The target is a ClpS core domain-containing adaptor protein from the Bacteroidota/Chlorobiota group. The site is a mostly helical surface combining acidic and aromatic side chains, and the binder is a 126-residue nanobody. No binding experiment backs what follows: structures and outcomes alike are predictions.

Target sequence: MSTEEKLQPGQDAVVLKEQSLVLFNDHENSFDFVIDVLCAVCNHNEEQAEQCAWITHYKGKCQIMSGSYEQLREKADLILDVGLTVEIQ

Starting nanobody: QVQLQESGGGLVQAGGSLRLSCAASGGTSSIKISAWFRQAPGKAREFAAGISSRSSFTDYEDSVKGRFTISRDNAKNTMYLQMNSLKPEDTAVYYCAASESGDQFFEDLNPDESYWGKGTQVTVSS

Folding the sequences together gives this model.
Amino acid sequence: MSTEEKLQPGQDAVVLKEQSLVLFNDHENSFDFVIDVLCAVCNHNEEQAEQCAWITHYKGKCQIMSGSYEQLREKADLILDVGLTVEIQ
Amino acid sequence: QVQLQESGGGLVQAGGSLRLSCAASGGTSSIKISAWFRQAPGKAREFAAGISSRSSFTDYEDSVKGRFTISRDNAKNTMYLQMNSLKPEDTAVYYCAASESGDQFFEDLNPDESYWGKGTQVTVSS
């Protein structure tokens, strides 16, 4: 009885450019608001979102997602619309 | 309203360990950050370690990094400081602090929006 073998990453797969969605610090929005947005838009759990908010506060920025430009652009637009500052890098 | 009570201080030999506790009571649901500060004789009170309300982010003063570990048990409203590899220069009164404001660095806690315990003495003999 053989086990089904899955294809290894990179075998004849299209090479996808992976980009980063980066949240930047601001002093206009509360931690609770930032946490709520990250949970709703980026599918963070509350602990992950809190950590990202704190890293952004302390380091000035935090990567909150990775993916293709197309995947990130929709998320970035939603986050910009609610008043947070993000960039795709 | 928030009341903080430290415990676990004492005398220990260099290289030893202590675990400090900070029990919080009162209107604790509004607490956003918690921290340990320490004050050595003749010196200003200084930040030692801080923790966010969900324990997802911690920060440490450089001289204690790798030796001290801050943690919380939210069910007990208690914060801990595990202090390992203690040195004579760690001798100080250790204070727990908590703030309802989450928009500030741990070391810059605002006295008007912060609660402080009475402190517990830690003495490390050489």

Numbering is sequential along each chain, not an antibody scheme. Initially, the nanobody's CDR1 touches target D32 and W54, CDR2 lies along the target helix from E46 to Y58, and CDR3 meets target F31, H57 and Y58. All mutations are in the binder, and each design is made from and compared with the best so far, called the parent.

Binder S52, in CDR2, hydrogen-bonds to target E50 and packs on target W54. What does S52N do?

Result: The design ranks lower and has no reliable pose. The longer amide may fit less easily where serine's small hydroxyl sits.

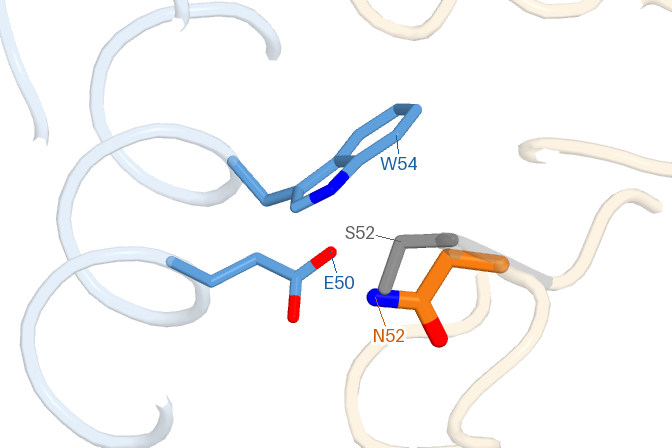
S52N beside target E50 and W54, with the old side chain gray, the new one orange and target residues blue. The close-ups each come from a single predicted structure, whose polar contacts are dashed; only those that persist from model to model count as bonds in the text.

Binder L109, in CDR3, has no lasting contact with the target. How does L109N fare?

Result: Predicted affinity decreases, and the placement becomes uncertain. Target contacts do not explain this; leucine may support the loop's own fold.

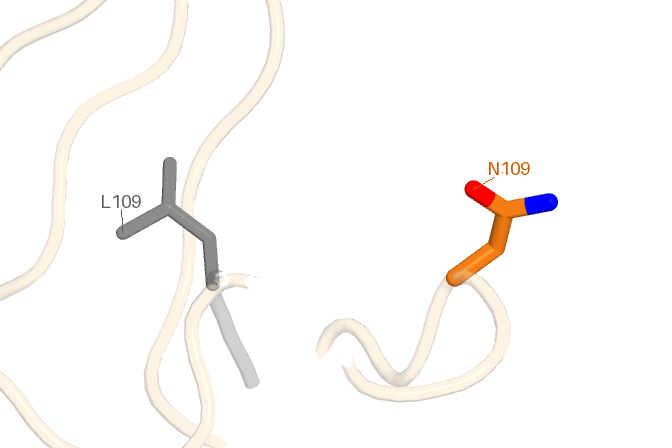
L109N overlaid on the parent's pose, with no target residue near enough to draw.

Binder D59, in CDR2, rests against target Y58. What follows from D59L?

Result: Predicted affinity increases greatly, and this becomes the parent. Leucine keeps the contact, while binder Q104 and E107 gain hydrogen bonds to target H57 and Y58, and binder D103 leaves target F31. An uncharged, hydrophobic side chain probably suits the aromatic ring better than a carboxylate.

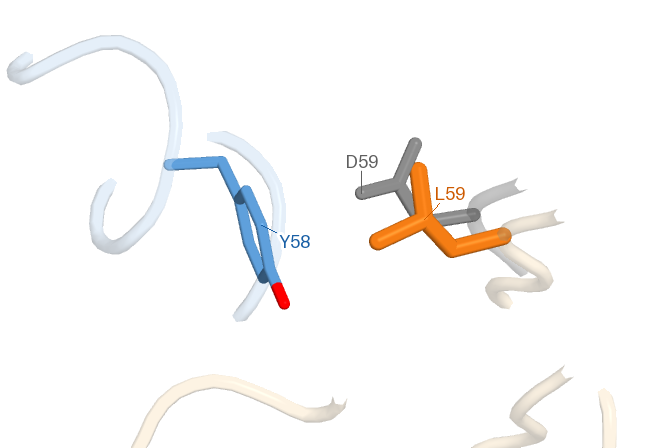
D59L beside target Y58.

Binder R54, in CDR2, packs on target E46, E47 and E50 and forms salt bridges with E46 and E50. Binder F105, in CDR3, lies against target H57 and Y58. What about R54L with F105G?

Result: The pair is inferior by the score. Leucine touches only target E50, glycine makes little contact, and hydrogen bonding to that glutamate shifts from binder S53 to S55. Losing salt bridges and aromatic packing without replacement is a plausible cost.

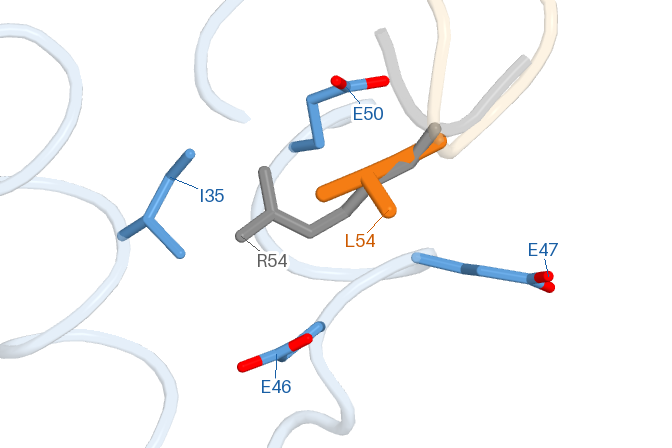
R54L with target I35, E46, E47 and E50.

Binder G102, in CDR3, only grazes target F31, W54 and H57. What happens when G102F joins S52N and R54L, both at positions contacting target E50?

Result: This design ranks lower. The phenylalanine packs on target F31, I35, E50 and W54, and binder N52 hydrogen-bonds to target E50. However, the salt bridges from binder position 54 vanish, as does the one from binder K32 to target D32. Added packing may not repay leaving these acids unpaired.

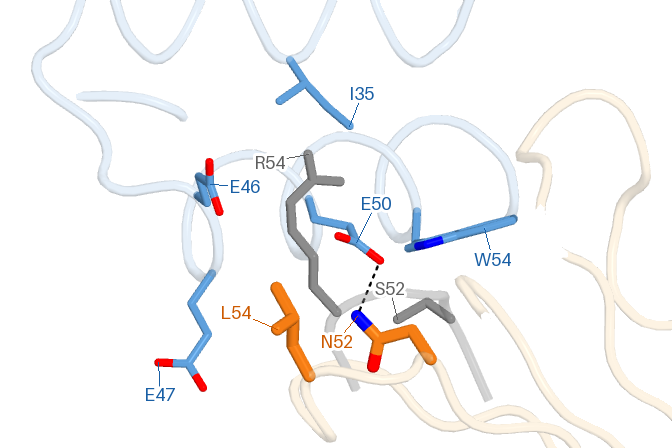
R54L and S52N with target I35, E46, E47, E50 and W54.

At the same lightly touching glycine, what does G102R do alone?

Result: It is predicted to be severely damaging. Arginine packs on target F31, I35 and E50 and pairs with target D32, but binder K32 loses that salt bridge and binder S52 loses target E50. In this parent, the long side chain seems to displace existing contacts.

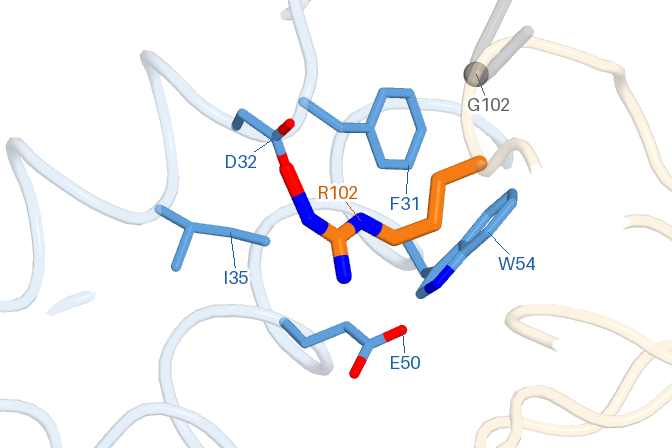
G102R with target F31, D32, I35, E50 and W54.

Binder S56, in CDR2, packs on target E47 and Q51 and hydrogen-bonds to target E50 and Q51, while binder L59 touches target Y58. How do S56Y and L59F perform together?

Result: Predicted affinity decreases sharply, and no dependable pose emerges. Tyrosine may be too bulky for the serine's close polar contacts, though the two mutations cannot be separated.

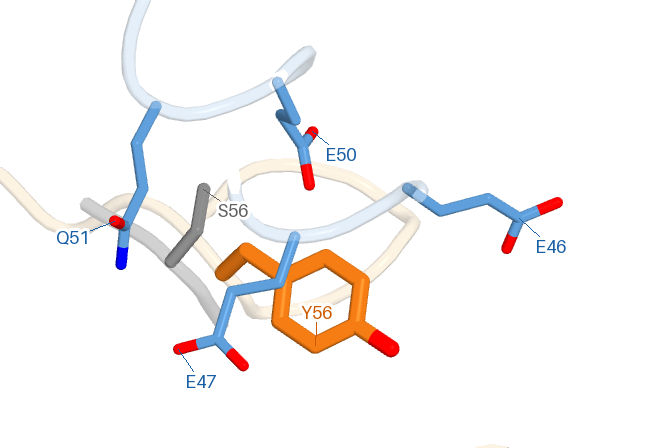
S56Y with target E46, E47, E50 and Q51.

Binder S53, in CDR2, hydrogen-bonds to target E50 through both backbone and side chain. What is the effect of S53N?

Result: The design is far inferior by the score and cannot be placed with confidence. Asparagine is also polar, so size or geometry is the likelier problem.

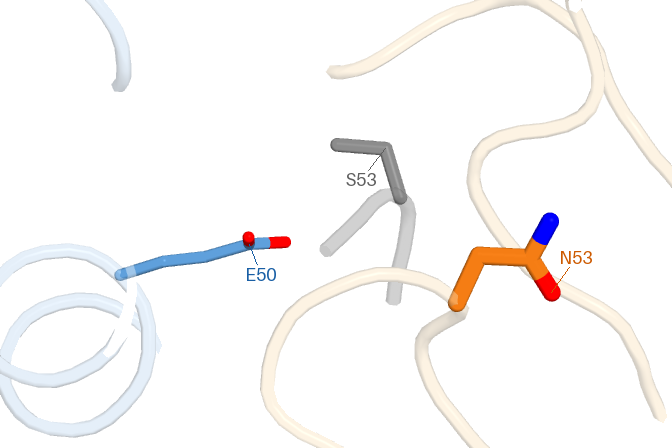
S53N beside target E50.

Binder R54 pairs with target E46 and E50, and binder S56 hydrogen-bonds to target E50 and Q51. Where do R54T and S56D lead?

Result: The design ranks much lower, without a settled pose. Removing a positive charge and adding a negative one beside three target glutamates probably creates repulsion.

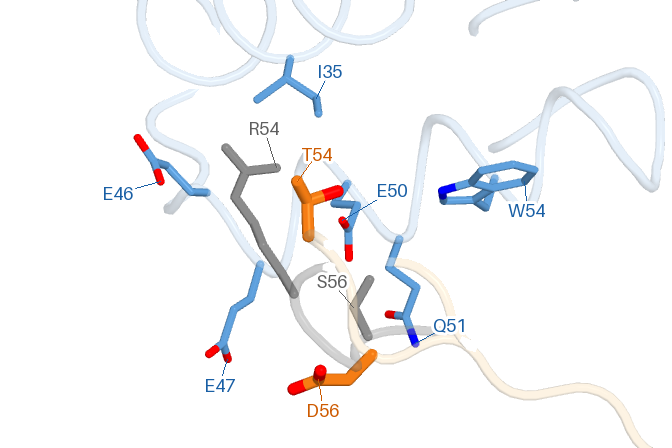
R54T and S56D overlaid on the parent's pose, with target I35, E46, E47, E50, Q51 and W54.

Binder R54 contacts the target's glutamates, binder G102 grazes its aromatic residues, and binder F105 packs on target H57 and Y58. What do R54L, G102R and F105G do together?

Result: The combination is predicted to be advantageous and becomes the parent. Binder R102 forms salt bridges with target D32 and E50 and packs on target F31 and W54, while binder K32 gives up its bridge. Binder L54 packs on all three glutamates, S55 hydrogen-bonds to target E50, and G105 makes little contact.

Both G102R alone and the other two mutations as a pair rank below the same parent, so the gain depends on combining them. Plausibly, the new arginine takes over target E50 from the old one, and glycine gives CDR3 room to adjust.

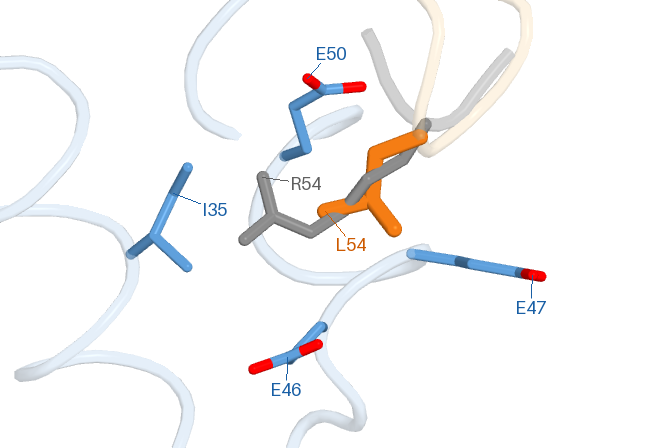
R54L with target I35, E46, E47 and E50.

In CDR3, binder D103 touches target S30 and hydrogen-bonds to the backbone of target F31. Binder F106 packs on target W54 and Y58. What comes of D103G with F106L?

Result: The pair is predicted to be tolerated, ranking about level, and the parent stays. Glycine retains little contact; leucine still packs on target W54 and keeps a backbone hydrogen bond to target Y58. New hydrogen bonds from binder S52, Q104 and E107 may offset the losses.

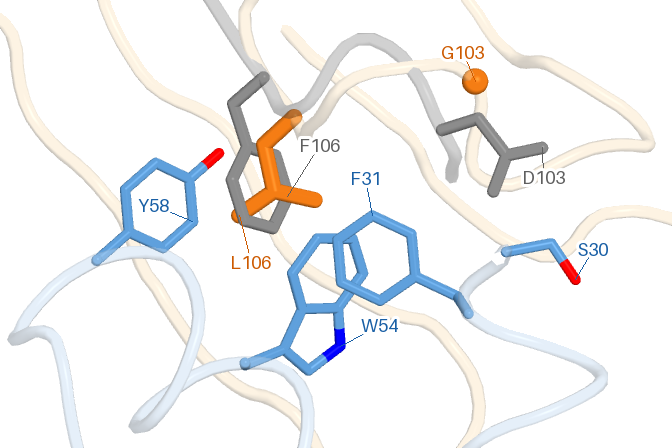
F106L and D103G with target S30, F31, W54 and Y58.

In CDR2, binder S55 contacts target E47, E50 and Q51, binder F57 spans target W54, I55 and Y58, and binder L59 touches target Y58. How does the set S55T, F57V and L59I rank?

Result: Far lower. Threonine loses target Q51 and the backbone hydrogen bond to target E50, valine reaches only target W54, and isoleucine stays on target Y58. Reduced coverage of the helix is a likely cause, but no single mutation can be blamed.

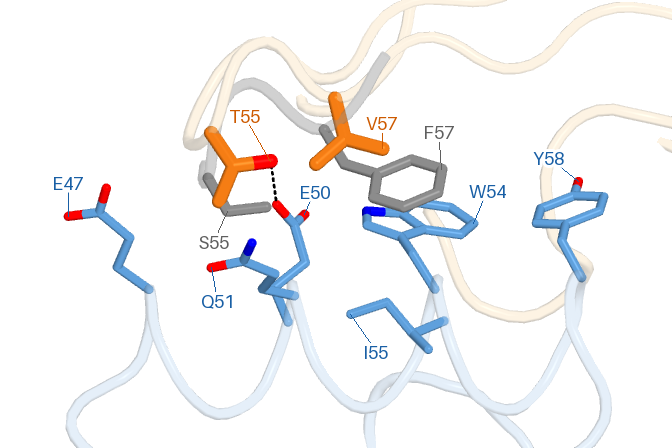
S55T and F57V with target E47, E50, Q51, W54, I55 and Y58.

Binder L59 packs on target Y58, whereas binder Q104, in CDR3, makes no consistent contact. What do L59W and Q104G bring?

Result: Predicted affinity increases, and both are carried forward. Tryptophan reaches target K59 as well as Y58, glycine brushes target H57, and binder E107 now packs on and hydrogen-bonds to target Y58. The broader ring, a more flexible CDR3, or both may help.

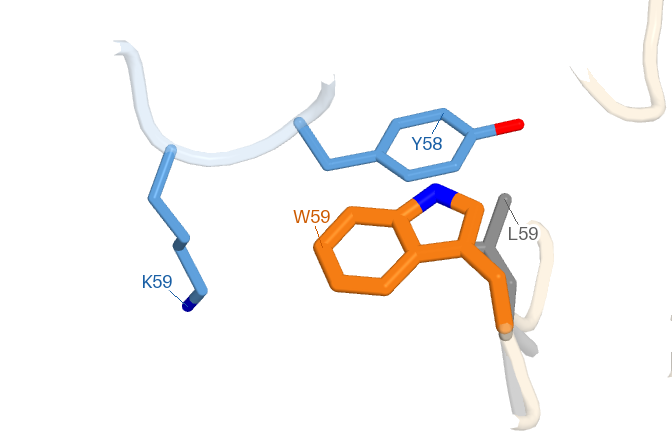
L59W with target Y58 and K59.

Binder I33, in CDR1, packs on target W54. Binder L54 lies across the target's three glutamates, and binder S55 hydrogen-bonds to target E50 and Q51. What happens with I33T, L54S and S55A?

Result: The design is inferior by the score. Threonine keeps its contact, serine trades packing for a hydrogen bond to target E50, and alanine disengages. Binder S52 also loses its bond to that glutamate, suggesting that a thinner polar network contributes.

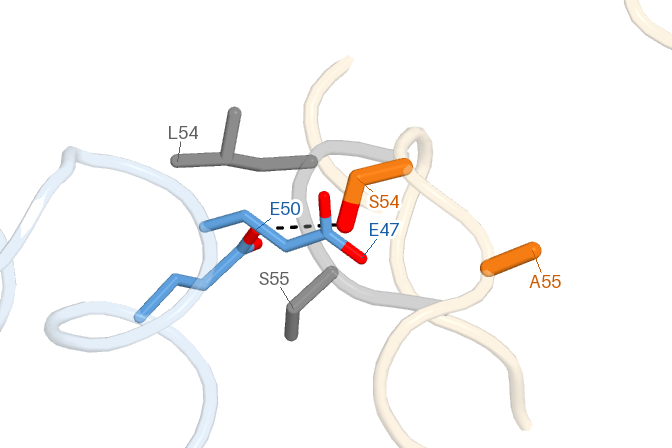
S55A and L54S with target E47 and E50, the parent overlaid on the new pose.

Binder G105 lightly touches target W54, H57 and Y58. How does G105N compare?

Result: It ranks much lower, even though asparagine packs on target H57 and Y58. Binder R102 loses target I35, and binder D103 approaches the like-charged target D32. With arginine at binder position 102, the loop may need glycine's small size or flexibility here.

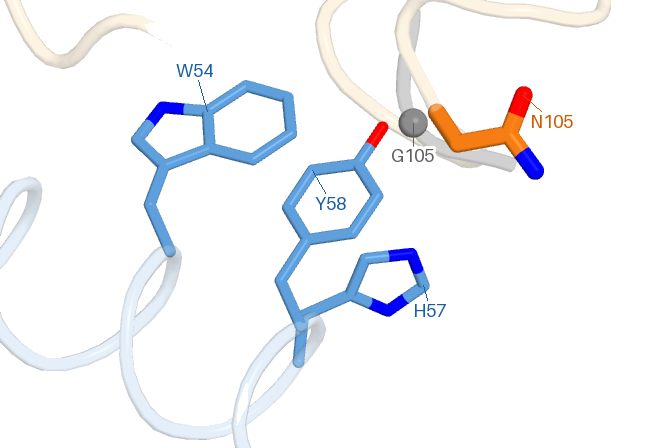
G105N with target W54, H57 and Y58.

Binder R102 packs on target F31, I35, E50 and W54 and pairs with target D32 and E50. What does R102V do?

Result: Predicted affinity decreases steeply. Valine keeps only target F31 and W54, both salt bridges disappear, and binder D103 sits near target D32. In this parent, arginine's reach and charge appear central.

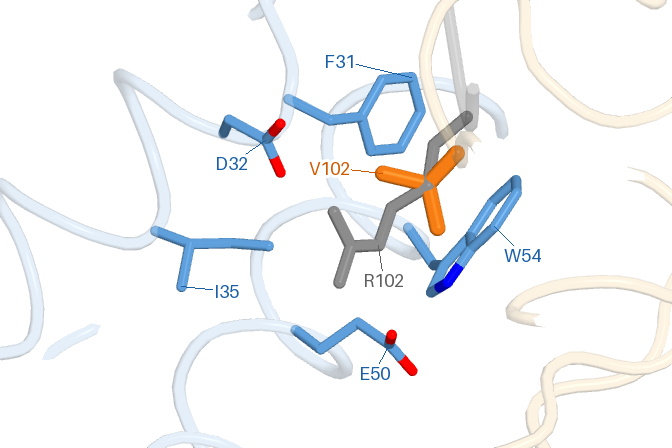
R102V with target F31, D32, I35, E50 and W54.

Binder G104 grazes target H57, and binder E107, also in CDR3, packs on and hydrogen-bonds to target Y58. What is the outcome of G104I with E107W?

Result: The pair is predicted to be highly damaging. Neither new residue holds a contact, binder F106 loses its backbone hydrogen bond to target Y58, and binder W59 trades target K59 for target W54. The added bulk may distort CDR3.

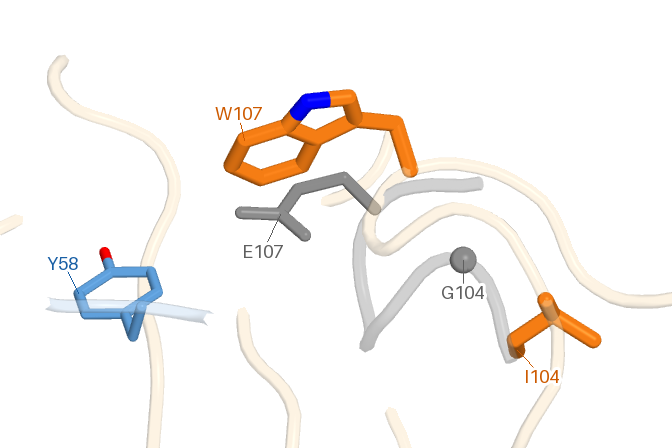
E107W and G104I with target Y58.

The best design overall carries R54L, D59W, G102R, Q104G and F105G. It ranks far above the start and has a confidently predicted interface.

Best design: QVQLQESGGGLVQAGGSLRLSCAASGGTSSIKISAWFRQAPGKAREFAAGISSLSSFTWYEDSVKGRFTISRDNAKNTMYLQMNSLKPEDTAVYYCAASESRDGGFEDLNPDESYWGKGTQVTVSS

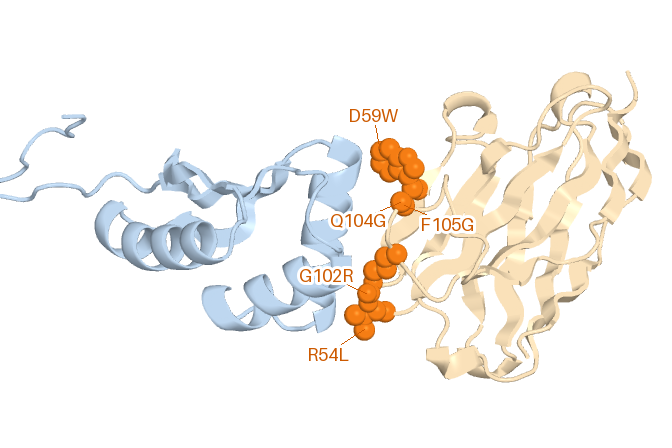
The final complex, with the target pale blue, the binder pale orange and side chains that differ from the start as orange spheres.

For this target, the predictions favor a binder that pairs the acids while covering the aromatic rings. Arginine at binder position 102 serves target D32, E50, F31 and W54 at once, but helps only in the design that also has leucine at 54 and glycine at 105. Small serines at binder positions 52 and 55 supply hydrogen bonds to target E50, and designs replacing the serines at 53 or 56 also rank lower.

Around target W54 and Y58, the favored binder has hydrophobic residues at 33, 57 and 106, leucine or tryptophan rather than aspartate at 59, and E107 as a hydrogen-bond partner. The predictions argue against enlarging the CDR2 serines, adding negative charge near the target's glutamates, filling in the CDR3 glycines at 104 and 105, or making L109 polar merely because it has no steady target contact.